# A nanobody against a gamma-glutamylcyclotransferase family protein

Our target was a gamma-glutamylcyclotransferase family protein from Thermodesulfobacteriota. The site spanned strands and loops, where hydrophobic side chains and accessible backbone lay among charged residues.

Target sequence: MKYYVFVYGTLRQGCSNHHLLKNARFLGRARTMEKYALYVDDFPYLYKEQPWSRIRGEVYEVDDDGFSRLDELENHPFWYQREKRAVILEGGVIMDVWVYFFPRAKGTLVNSGDYLASDLCCNR

Starting nanobody: EVQLVESGGGLVQPGRSLTLSCAASGFISSIEVMGWYRQAPGKQRELVAAINSVGTYYADSVKGRFTISRDNAKNSIYLQMNSLRPEDTALYYCAAYDDDGESAYWGQGTQVTVSS

Backbone model:
Amino acid sequence: MKYYVFVYGTLRQGCSNHHLLKNARFLGRARTMEKYALYVDDFPYLYKEQPWSRIRGEVYEVDDDGFSRLDELENHPFWYQREKRAVILEGGVIMDVWVYFFPRAKGTLVNSGDYLASDLCCNR
Amino acid sequence: EVQLVESGGGLVQPGRSLTLSCAASGFISSIEVMGWYRQAPGKQRELVAAINSVGTYYADSVKGRFTISRDNAKNSIYLQMNSLRPEDTALYYCAAYDDDGESAYWGQGTQVTVSS
């Protein structure tokens, strides 16, 4: 079975957990259709209840095993909780994709909604 | 500074059709995408359909029954709702998002009620 996942943090290209997507098909860069609040602490935390900015990220197609590994990384449903939301790919295609949300604000708000533009991103 | 006005809601019997309209006015040149949301009592607002210059999106619950379309000359979008079911009963909102992602605009909503 195929799942489309929107990644906005450590799973993005050039980030610490991207290796977990090595067998996934990259569909493109995207941003969320709706606004959410991206916070960064030890990890990025996306809080859906605070409409602040459209979130920048990337869409990947994963299989059942890939999706299970992402749920393990995100400790779903105990830490992050995934829901389907619309994103717009670069080029304008609208897709329904899985997004991992956090149930509260945690850390420092990233005004732009882009983890890669934050000073806290990529503390490698 | 974008205003959205919905119309076309009403009471209809199951299996019937209804067309919703949403007219946009004001500073509309930066709108990237428009769409229809709905909210039933006690439920979260959900995206039903969206349209931009590239294509369309439909929620799984309405695929094959609803069609979104756009008339650029009138700055309007439409939602053709066929084979209506009681679970389609909701307040339907038109929404628009600009190309920089900073602004979202919402209409007042139009009620659709599907009942015998």
């Amino acid at each position: 079975m195929k799942y489309y996942v929107f990644v906005y943090g450590t799973l993005r290209q050039g980030c610490s957990n991207h290796h977990l997507l090595k067998n996934a098909r990259f569909l493109g860069r995207a941003r969320t259709m709706e606004k959410y609040a991206l916070y960064v602490d030890d990890f990025p935390y996306l809080y859906k209840e605070q409409p602040w900015s459209r979130i920048r990220g990337e869409v990947y197609e994963v299989d059942d095993d890939g999706f299970s590994r992402l749920d393990e990384l995100e400790n779903h449903p105990f830490w992050y909780q995934r829901e389907k939301r619309a994103v717009i790919l670069e080029g304008g295609v609208i897709m329904d994709v899985w997004v991992y949300f956090f149930p509260r604000a945690k850390g420092t708000l990233v005004n732009s909604g882009d983890y890669l533009a934050s000073d806290l991103c990529c503390n490698r | 500074e974008v205003q959205l006005v919905e119309s076309g809601g009403g009471l209809v019997q199951p299996g019937r059709s209804l067309t919703l309209s949403c007219a946009a006015s004001g500073f509309i040149s930066s709108i990237e995408v428009m769409g229809w949301y709905r909210q039933a009592p006690g439920k979260q607002r959900e995206l039903v359909a969206a349209i931009n210059s590239v294509g369309t999106y439909y929620a799984d619950s309405v695929k094959g029954r609803f069609t979104i379309s756009r008339d650029n000359a009138k700055n309007s979008i439409y939602l053709q709702m066929n084979s209506l079911r009681p679970e389609d009963t909701a307040l339907y909102y038109c929404a628009a998002y600009d190309d920089d992602g900073e602004s979202a605009y919402w209409g007042q909503g139009t009620q659709v009620t599907v009942s015998s």

All structures and binding effects here were computed, and none has been tested by experiment. Numbering runs sequentially along each chain, without an antibody scheme.

At the outset, the binder's Val33, Leu47, Ala50 and Tyr97 gathered around target Met33. Of its binding loops, CDR1 reached target Arg31, Arg54 and Ile88, CDR2 lay along target Gly92 to Asp96, and CDR3 made backbone hydrogen bonds to target Arg31, Lys35 and Arg54. Each mutant was built from, and compared with, the best binder so far, which we will call the incumbent.

## CDR1 and the start of CDR2

We began with p.Val33Ser/p.Ile51Asn, which was predicted to diminish binding. In CDR1, Val33 had rested against target Met33 and Ile88, while Ile51 in CDR2 only grazed target Ile94. The mutant could not be placed reliably on the target. Losing valine's hydrophobic contact was a plausible cause, although neither mutation was tried alone.

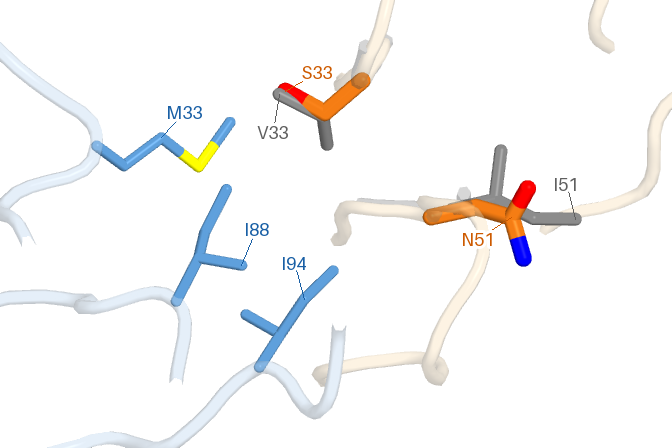
The p.Val33Ser/p.Ile51Asn mutant laid onto the earlier pose, with old side chains gray, new ones orange, and target Met33, Ile88 and Ile94 blue. These views use one predicted model apiece and draw its polar contacts as dashes; a bond that most other predictions lack is treated as absent in the text.

## CDR3 and CDR2 at their target surfaces

With p.Glu102Gln/p.Ala104Glu, both in CDR3, the modelled interface improved greatly, and this mutant became the incumbent. Ala104 had hardly reached target Lys35, whereas the longer glutamate lay against it, an acid beside a base. Gln102 kept the backbone hydrogen bond to that lysine and added contact with target Ser53. Elsewhere, binder Gln44 and Tyr57 gained hydrogen bonds to target Glu49 and Asp96, respectively, while binder Asp98 and Asp99 lost their backbone bonds. The gain belonged to the pair.

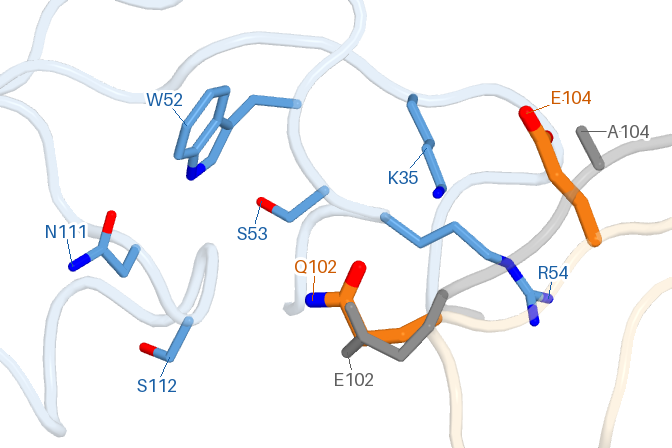
The p.Glu102Gln/p.Ala104Glu mutations beside target Lys35, Trp52, Ser53 and Arg54.

The p.Tyr57Lys mutant was expected to be a far weaker binder. This CDR2 tyrosine had covered target Ala86, Ile94 and Asp96 and hydrogen-bonded to the aspartate. With lysine, no dependable binding orientation emerged, suggesting that a complementary charge could not stand in for the ring and its polar tip.

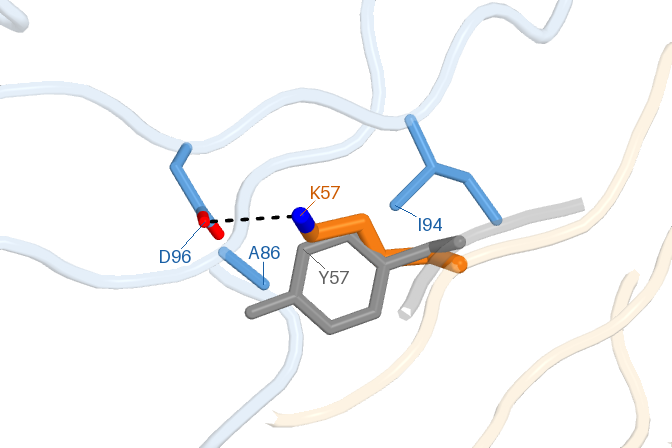
The p.Tyr57Lys mutation with target Ala86, Ile94 and Asp96.

At the same position, p.Tyr57Phe was predicted to diminish binding. The ring still met target Ile94 and Asp96, but the hydrogen bond and the contact with target Ala86 disappeared. Backbone bonds regained in CDR3 did not compensate. Since only a hydroxyl had been removed, that group appeared to matter.

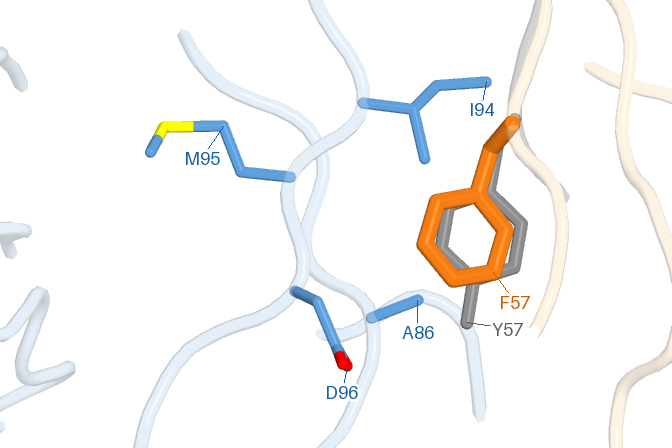
The p.Tyr57Phe mutation among target Ala86, Ile94, Met95 and Asp96.

In CDR3, p.Asp99Ile left predicted binding about the same, and the incumbent stayed. Aspartate had merely brushed target Arg31, and isoleucine skimmed both that residue and target Ile88. Binder Arg45 and Glu104 formed new salt bridges with target Glu34 and Arg54, respectively, without a net benefit.

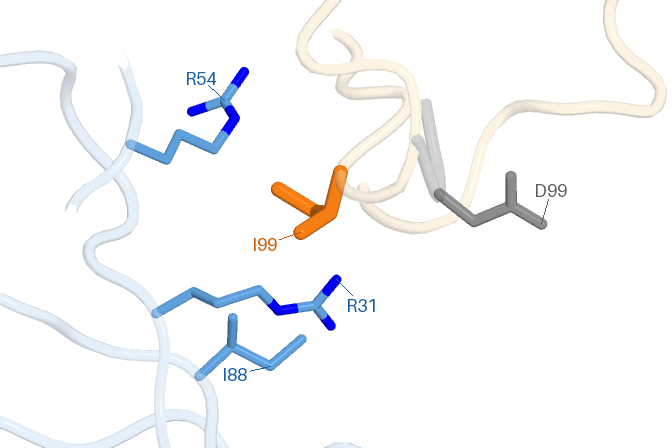
The p.Asp99Ile mutation near target Arg31, Arg54 and Ile88.

The CDR2 pair p.Val54Arg/p.Tyr57Val was expected to reduce affinity. Arg54 preserved valine's contacts with target Gly92 and Val93 and added a hydrogen bond to the backbone of target Gly91. Val57 touched target Ile94 through Asp96, but lost the tyrosine's hydrogen bond and its reach to target Ala86. That echoed the phenylalanine result, though the arginine's share was unknown.

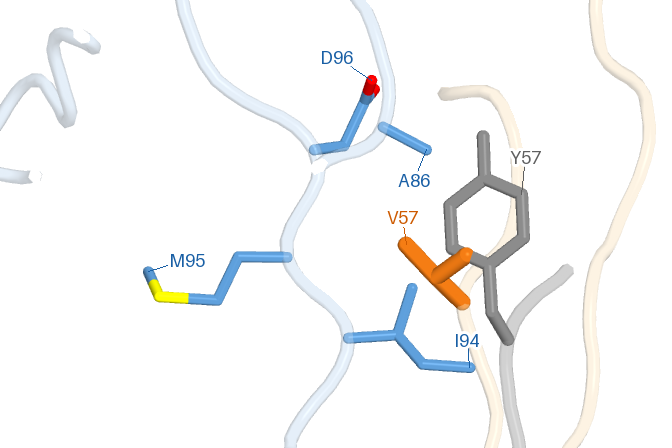
The p.Tyr57Val mutation facing target Ala86, Ile94, Met95 and Asp96.

With p.Glu104Thr, the modelled interface deteriorated. Glutamate had lain along target Lys35, which the short, neutral threonine scarcely reached, and binder Gln102 also lost touch with target Ser53. This single mutation suggested that length, negative charge or both were useful at binder position 104.

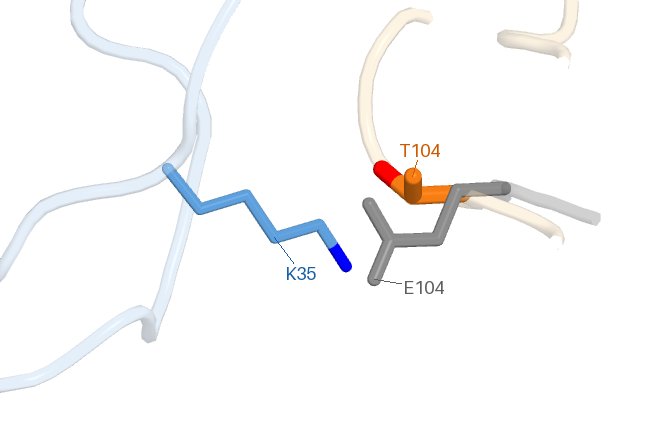
The p.Glu104Thr mutation beside target Lys35.

## The base of CDR3

Next came p.Tyr97Ile, which was predicted to boost binding and was carried forward. Tyrosine had contacted target Met33 and Arg54, while isoleucine retained only the arginine. In the binder's framework, however, Tyr37 gained a hydrogen bond to the backbone of target Met33, Leu47 bonded through its backbone to target Glu34, and Gln44 settled against target Glu49. The smaller side chain may have let the framework seat better, outweighing binder Gln102's lost contacts with target Lys35 and Ser53.

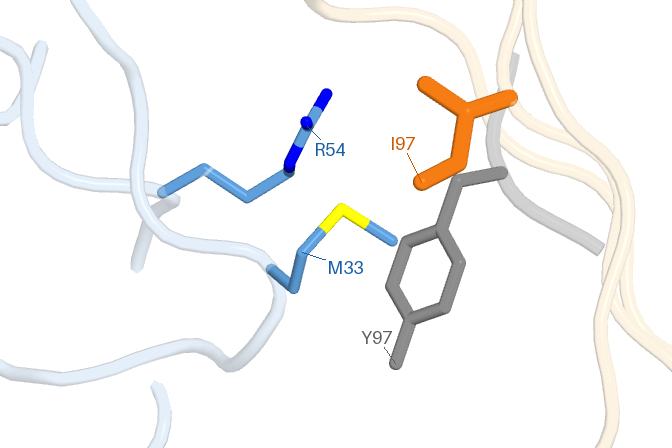
The p.Tyr97Ile mutation with target Met33 and Arg54.

From this incumbent, p.Ile97Leu made no appreciable difference to expected affinity, so isoleucine remained. Leucine touched target Met33 as well as Arg54, yet the added contact brought no advantage. Either aliphatic shape seemed to suit the space.

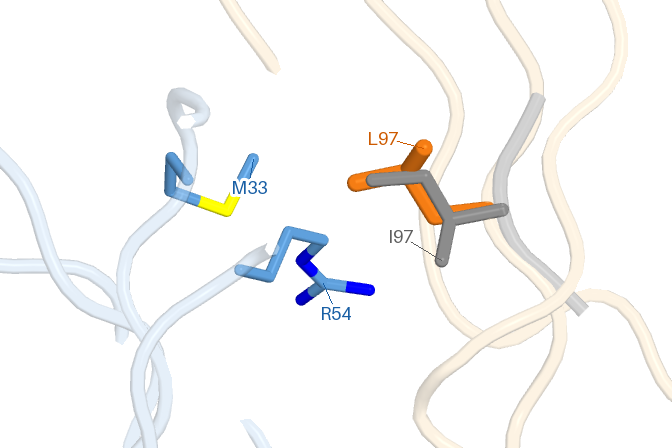
The p.Ile97Leu mutation with target Met33 and Arg54.

## Along the target's Gly92 to Asp96 stretch

The p.Ala50Asn/p.Val54Leu mutant was expected to be a much weaker binder. In CDR2, Ala50 had sat at the fringe of target Met33 and Ile94, and Val54 had leaned on target Gly92 and Val93. The mutant gave no trustworthy arrangement to inspect. A larger, polar asparagine might have fitted poorly near those hydrophobic residues, but leucine could also have contributed.

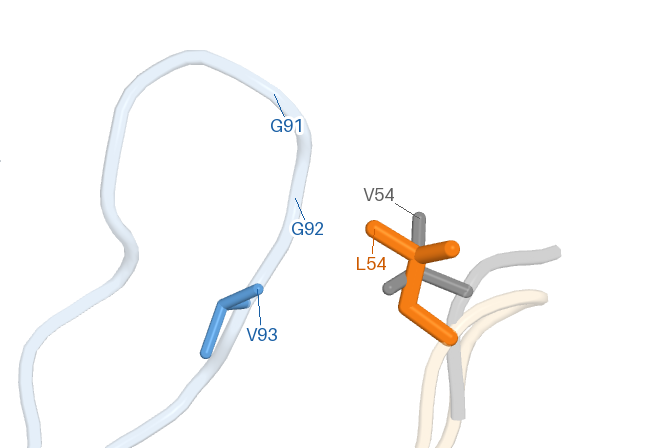
The p.Val54Leu mutation near target Gly91, Gly92 and Val93.

Also in CDR2, p.Asn52Met was predicted to diminish binding. Asparagine had hydrogen-bonded to the backbone of target Gly92. Methionine exchanged that bond for nonpolar contact with target Val93 and Ile94, and binder Val33 came away from target Met33. The short polar side chain had probably helped to position the loop.

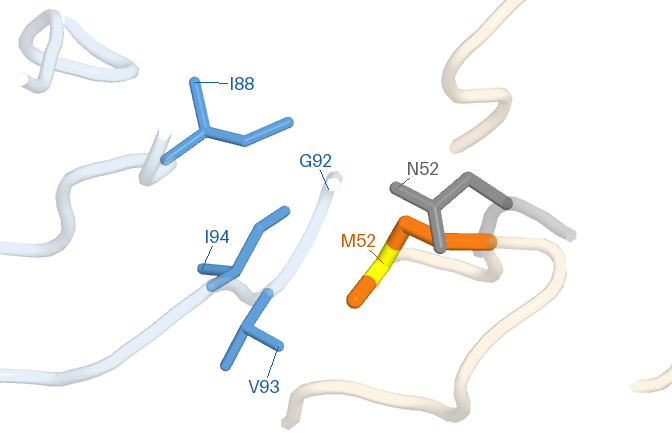
The p.Asn52Met mutation among target Ile88, Gly92, Val93 and Ile94.

With p.Glu32Gln/p.Tyr57Trp, the modelled interface held level, and neither mutation was kept. In CDR1, Gln32 stayed against target Ile88 but gave up the salt bridge to target Arg31, which gained a backbone bond from binder Gly101. Trp57 retained the tyrosine's contacts, including the hydrogen bond to target Asp96, and added target Met95. Tryptophan also combines an aromatic surface with a hydrogen bond donor, which may explain the tolerance.

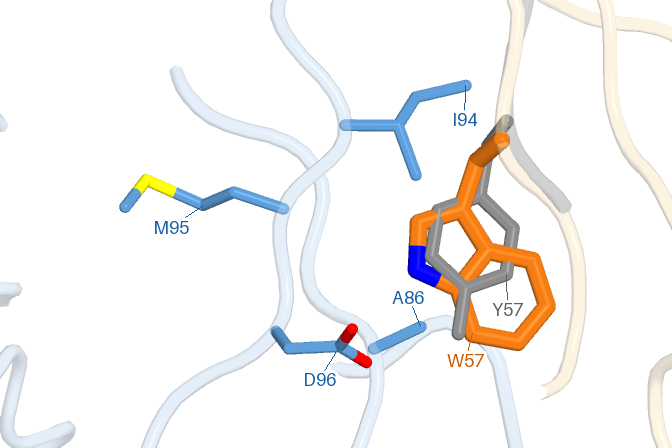
The p.Tyr57Trp mutation facing target Ala86, Ile94, Met95 and Asp96.

## CDR3 and the target's arginines

The pair p.Asp99Asn/p.Gln102Glu was expected to enhance affinity and became the incumbent. Neither residue at binder position 99 held a steady target contact. Gln102 had only brushed target Arg56, whereas the restored glutamate formed a salt bridge with it. Meanwhile, target Arg31 lost its salt bridge to binder Glu32 and gained a backbone bond from binder Gly101. The new charge pair was an attractive explanation, but the mutations were not separated.

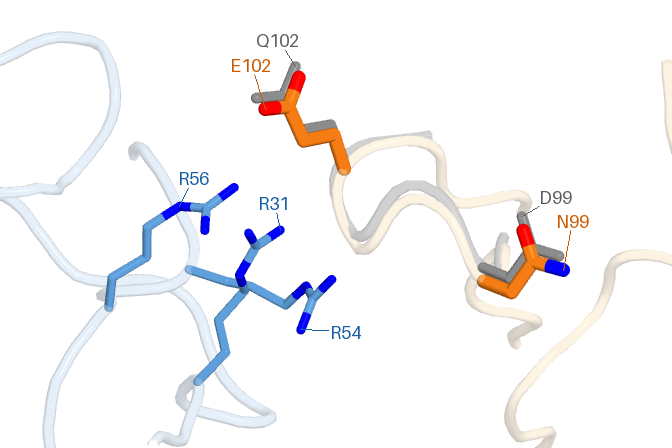
The p.Asp99Asn/p.Gln102Glu mutations near target Arg31, Arg54 and Arg56.

With p.Tyr57Ile/p.Glu102Trp, the modelled interface deteriorated sharply. Ile57 covered the same target residues as tyrosine but could not hydrogen-bond to target Asp96. Trp102 lay against target Arg56 without the salt bridge. Both positions thus kept contact while losing a polar interaction, and salt bridges gained elsewhere did not make up the difference.

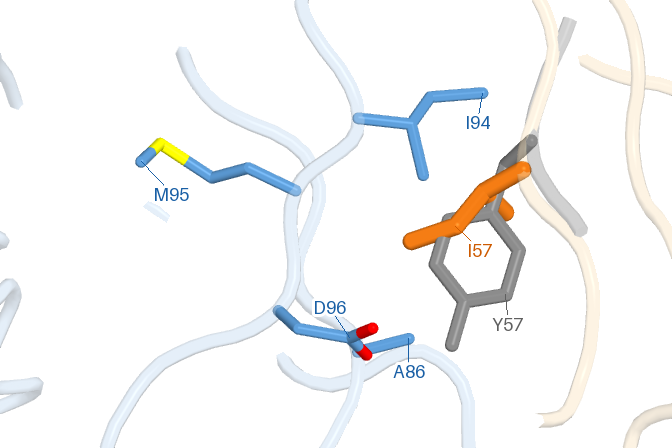
The p.Tyr57Ile mutation with target Ala86, Ile94, Met95 and Asp96.

## Across CDR2 and CDR3

The mutation p.Asn52Tyr was predicted to diminish binding severely. Tyrosine spread over target Gly92, Val93 and Ile94, bonding to the backbone of Ile94 in place of Gly92. Binder Val54 lost its hold on target Gly92 and Val93, as did binder Val33 on target Ile88. The bulky ring seemed to make its contacts at its neighbors' expense.

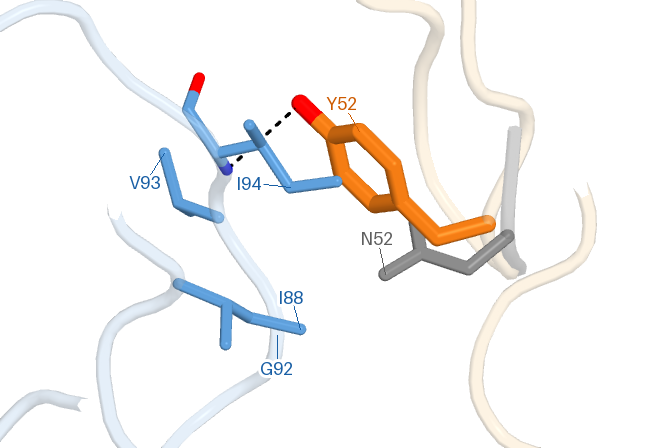
The p.Asn52Tyr mutation among target Ile88, Gly92, Val93 and Ile94.

For p.Asn52Thr/p.Asp100Tyr, expected affinity was essentially unchanged, and the incumbent stood. Threonine, small and polar like asparagine, preserved the bond to the backbone of target Gly92 and also touched target Ile94. In CDR3, Asp100 had only grazed target Arg31, and tyrosine found no lasting partner. The result fitted the idea that the backbone bond mattered.

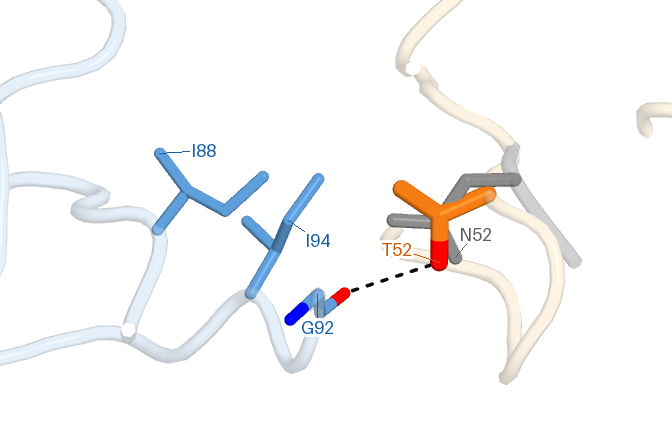
The p.Asn52Thr mutation beside target Ile88, Gly92 and Ile94.

The p.Tyr57Phe/p.Ile97Trp mutant was expected to be a far weaker binder. Phe57 again lost target Ala86 and the hydrogen bond to target Asp96. Ile97 by then contacted target Met33 and Arg54. Tryptophan left the arginine and bonded to the methionine's backbone, while binder Tyr37 and Gln44 lost their bonds to the backbones of target Met33 and Lys48. Bulk at position 97 may have unseated the framework, compounding the hydroxyl's loss.

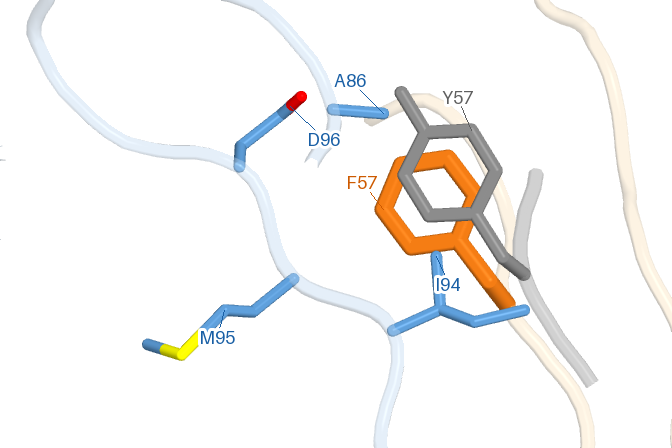
The p.Tyr57Phe mutation facing target Ala86, Ile94, Met95 and Asp96.

Together, p.Tyr57Leu/p.Glu102Arg were expected to reduce affinity. Leu57 kept the tyrosine's footprint without its hydrogen bond. Arg102 made a backbone bond to target Lys35, but its reversed charge could not pair with target Arg56. Framework hydrogen bonds from binder Tyr37 and Gln44 also vanished, so no single loss could take the blame.

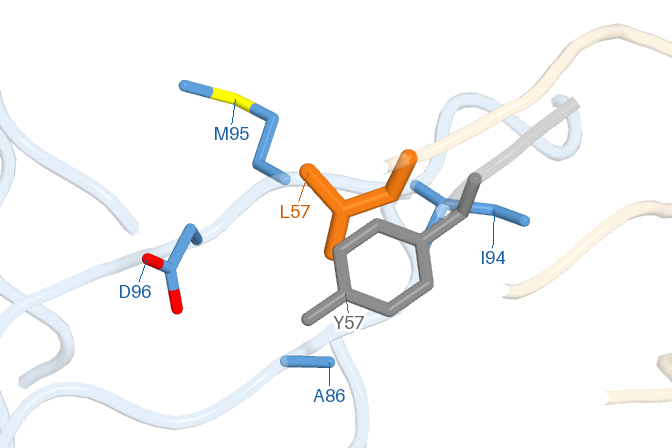
The p.Tyr57Leu mutation with target Ala86, Ile94, Met95 and Asp96.

## Around the target's Arg31

With p.Glu32Val/p.Gly101Glu, predicted binding stayed much as it was, and the pair was not kept. Binder Glu32 had touched target Ile88, whereas valine made no steady contact. Gly101 had made backbone bonds to target Arg31 and Arg54. Glutamate kept the former and added a salt bridge there, but lost the latter. Gains and losses may simply have cancelled.

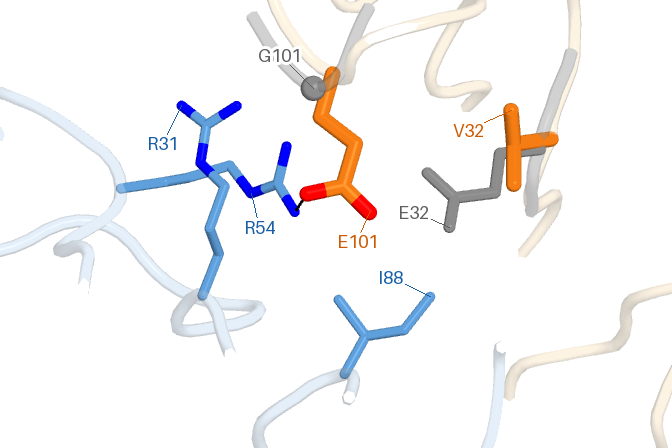
The p.Glu32Val/p.Gly101Glu mutations near target Arg31, Arg54 and Ile88.

## The whole interface

The best design overall was the incumbent carrying p.Tyr97Ile/p.Asp99Asn/p.Ala104Glu relative to the start, position 102 having returned to glutamate. Its interface was modelled with confidence, and it was expected to be a far stronger binder than the starting nanobody.

Its sequence: EVQLVESGGGLVQPGRSLTLSCAASGFISSIEVMGWYRQAPGKQRELVAAINSVGTYYADSVKGRFTISRDNAKNSIYLQMNSLRPEDTALYYCAAIDNDGESEYWGQGTQVTVSS

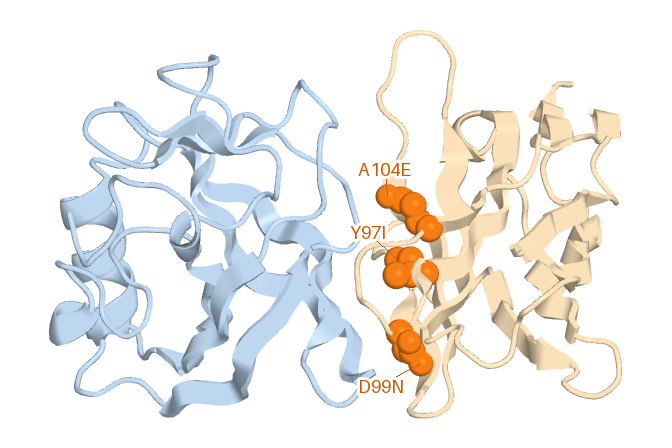
The whole final complex, with the target pale blue, the binder pale orange and side chains that differ from the start as orange spheres.

So what did this target want from a binder? In CDR2, the predictions favored an aromatic hydrogen bond donor at position 57, covering target Ala86 and Ile94 and bonding to target Asp96. At binder position 52 they favored a small polar residue that reached the backbone of target Gly92. Binder valines 33 and 54 supplied nonpolar contact, though neither was changed alone.

In CDR3, the predictions favored isoleucine or leucine at position 97, with the framework's Tyr37, Gln44 and Leu47 engaged alongside. They also favored glutamate at 104 and, on evidence from paired mutations only, at 102. In the best design these formed salt bridges with target Lys35 and Arg56, respectively. Binder positions 32 and 99 to 101 appeared more permissive.

The changes to avoid, by these predictions, were bulky residues at binder position 52, aromatic rings at 97, loss of the ring or its donor at 57 and, less certainly, polar replacements at 33, 50 and 51. Added contacts seldom helped the modelled interface when they displaced the hydrogen bonds of CDR2 or the framework.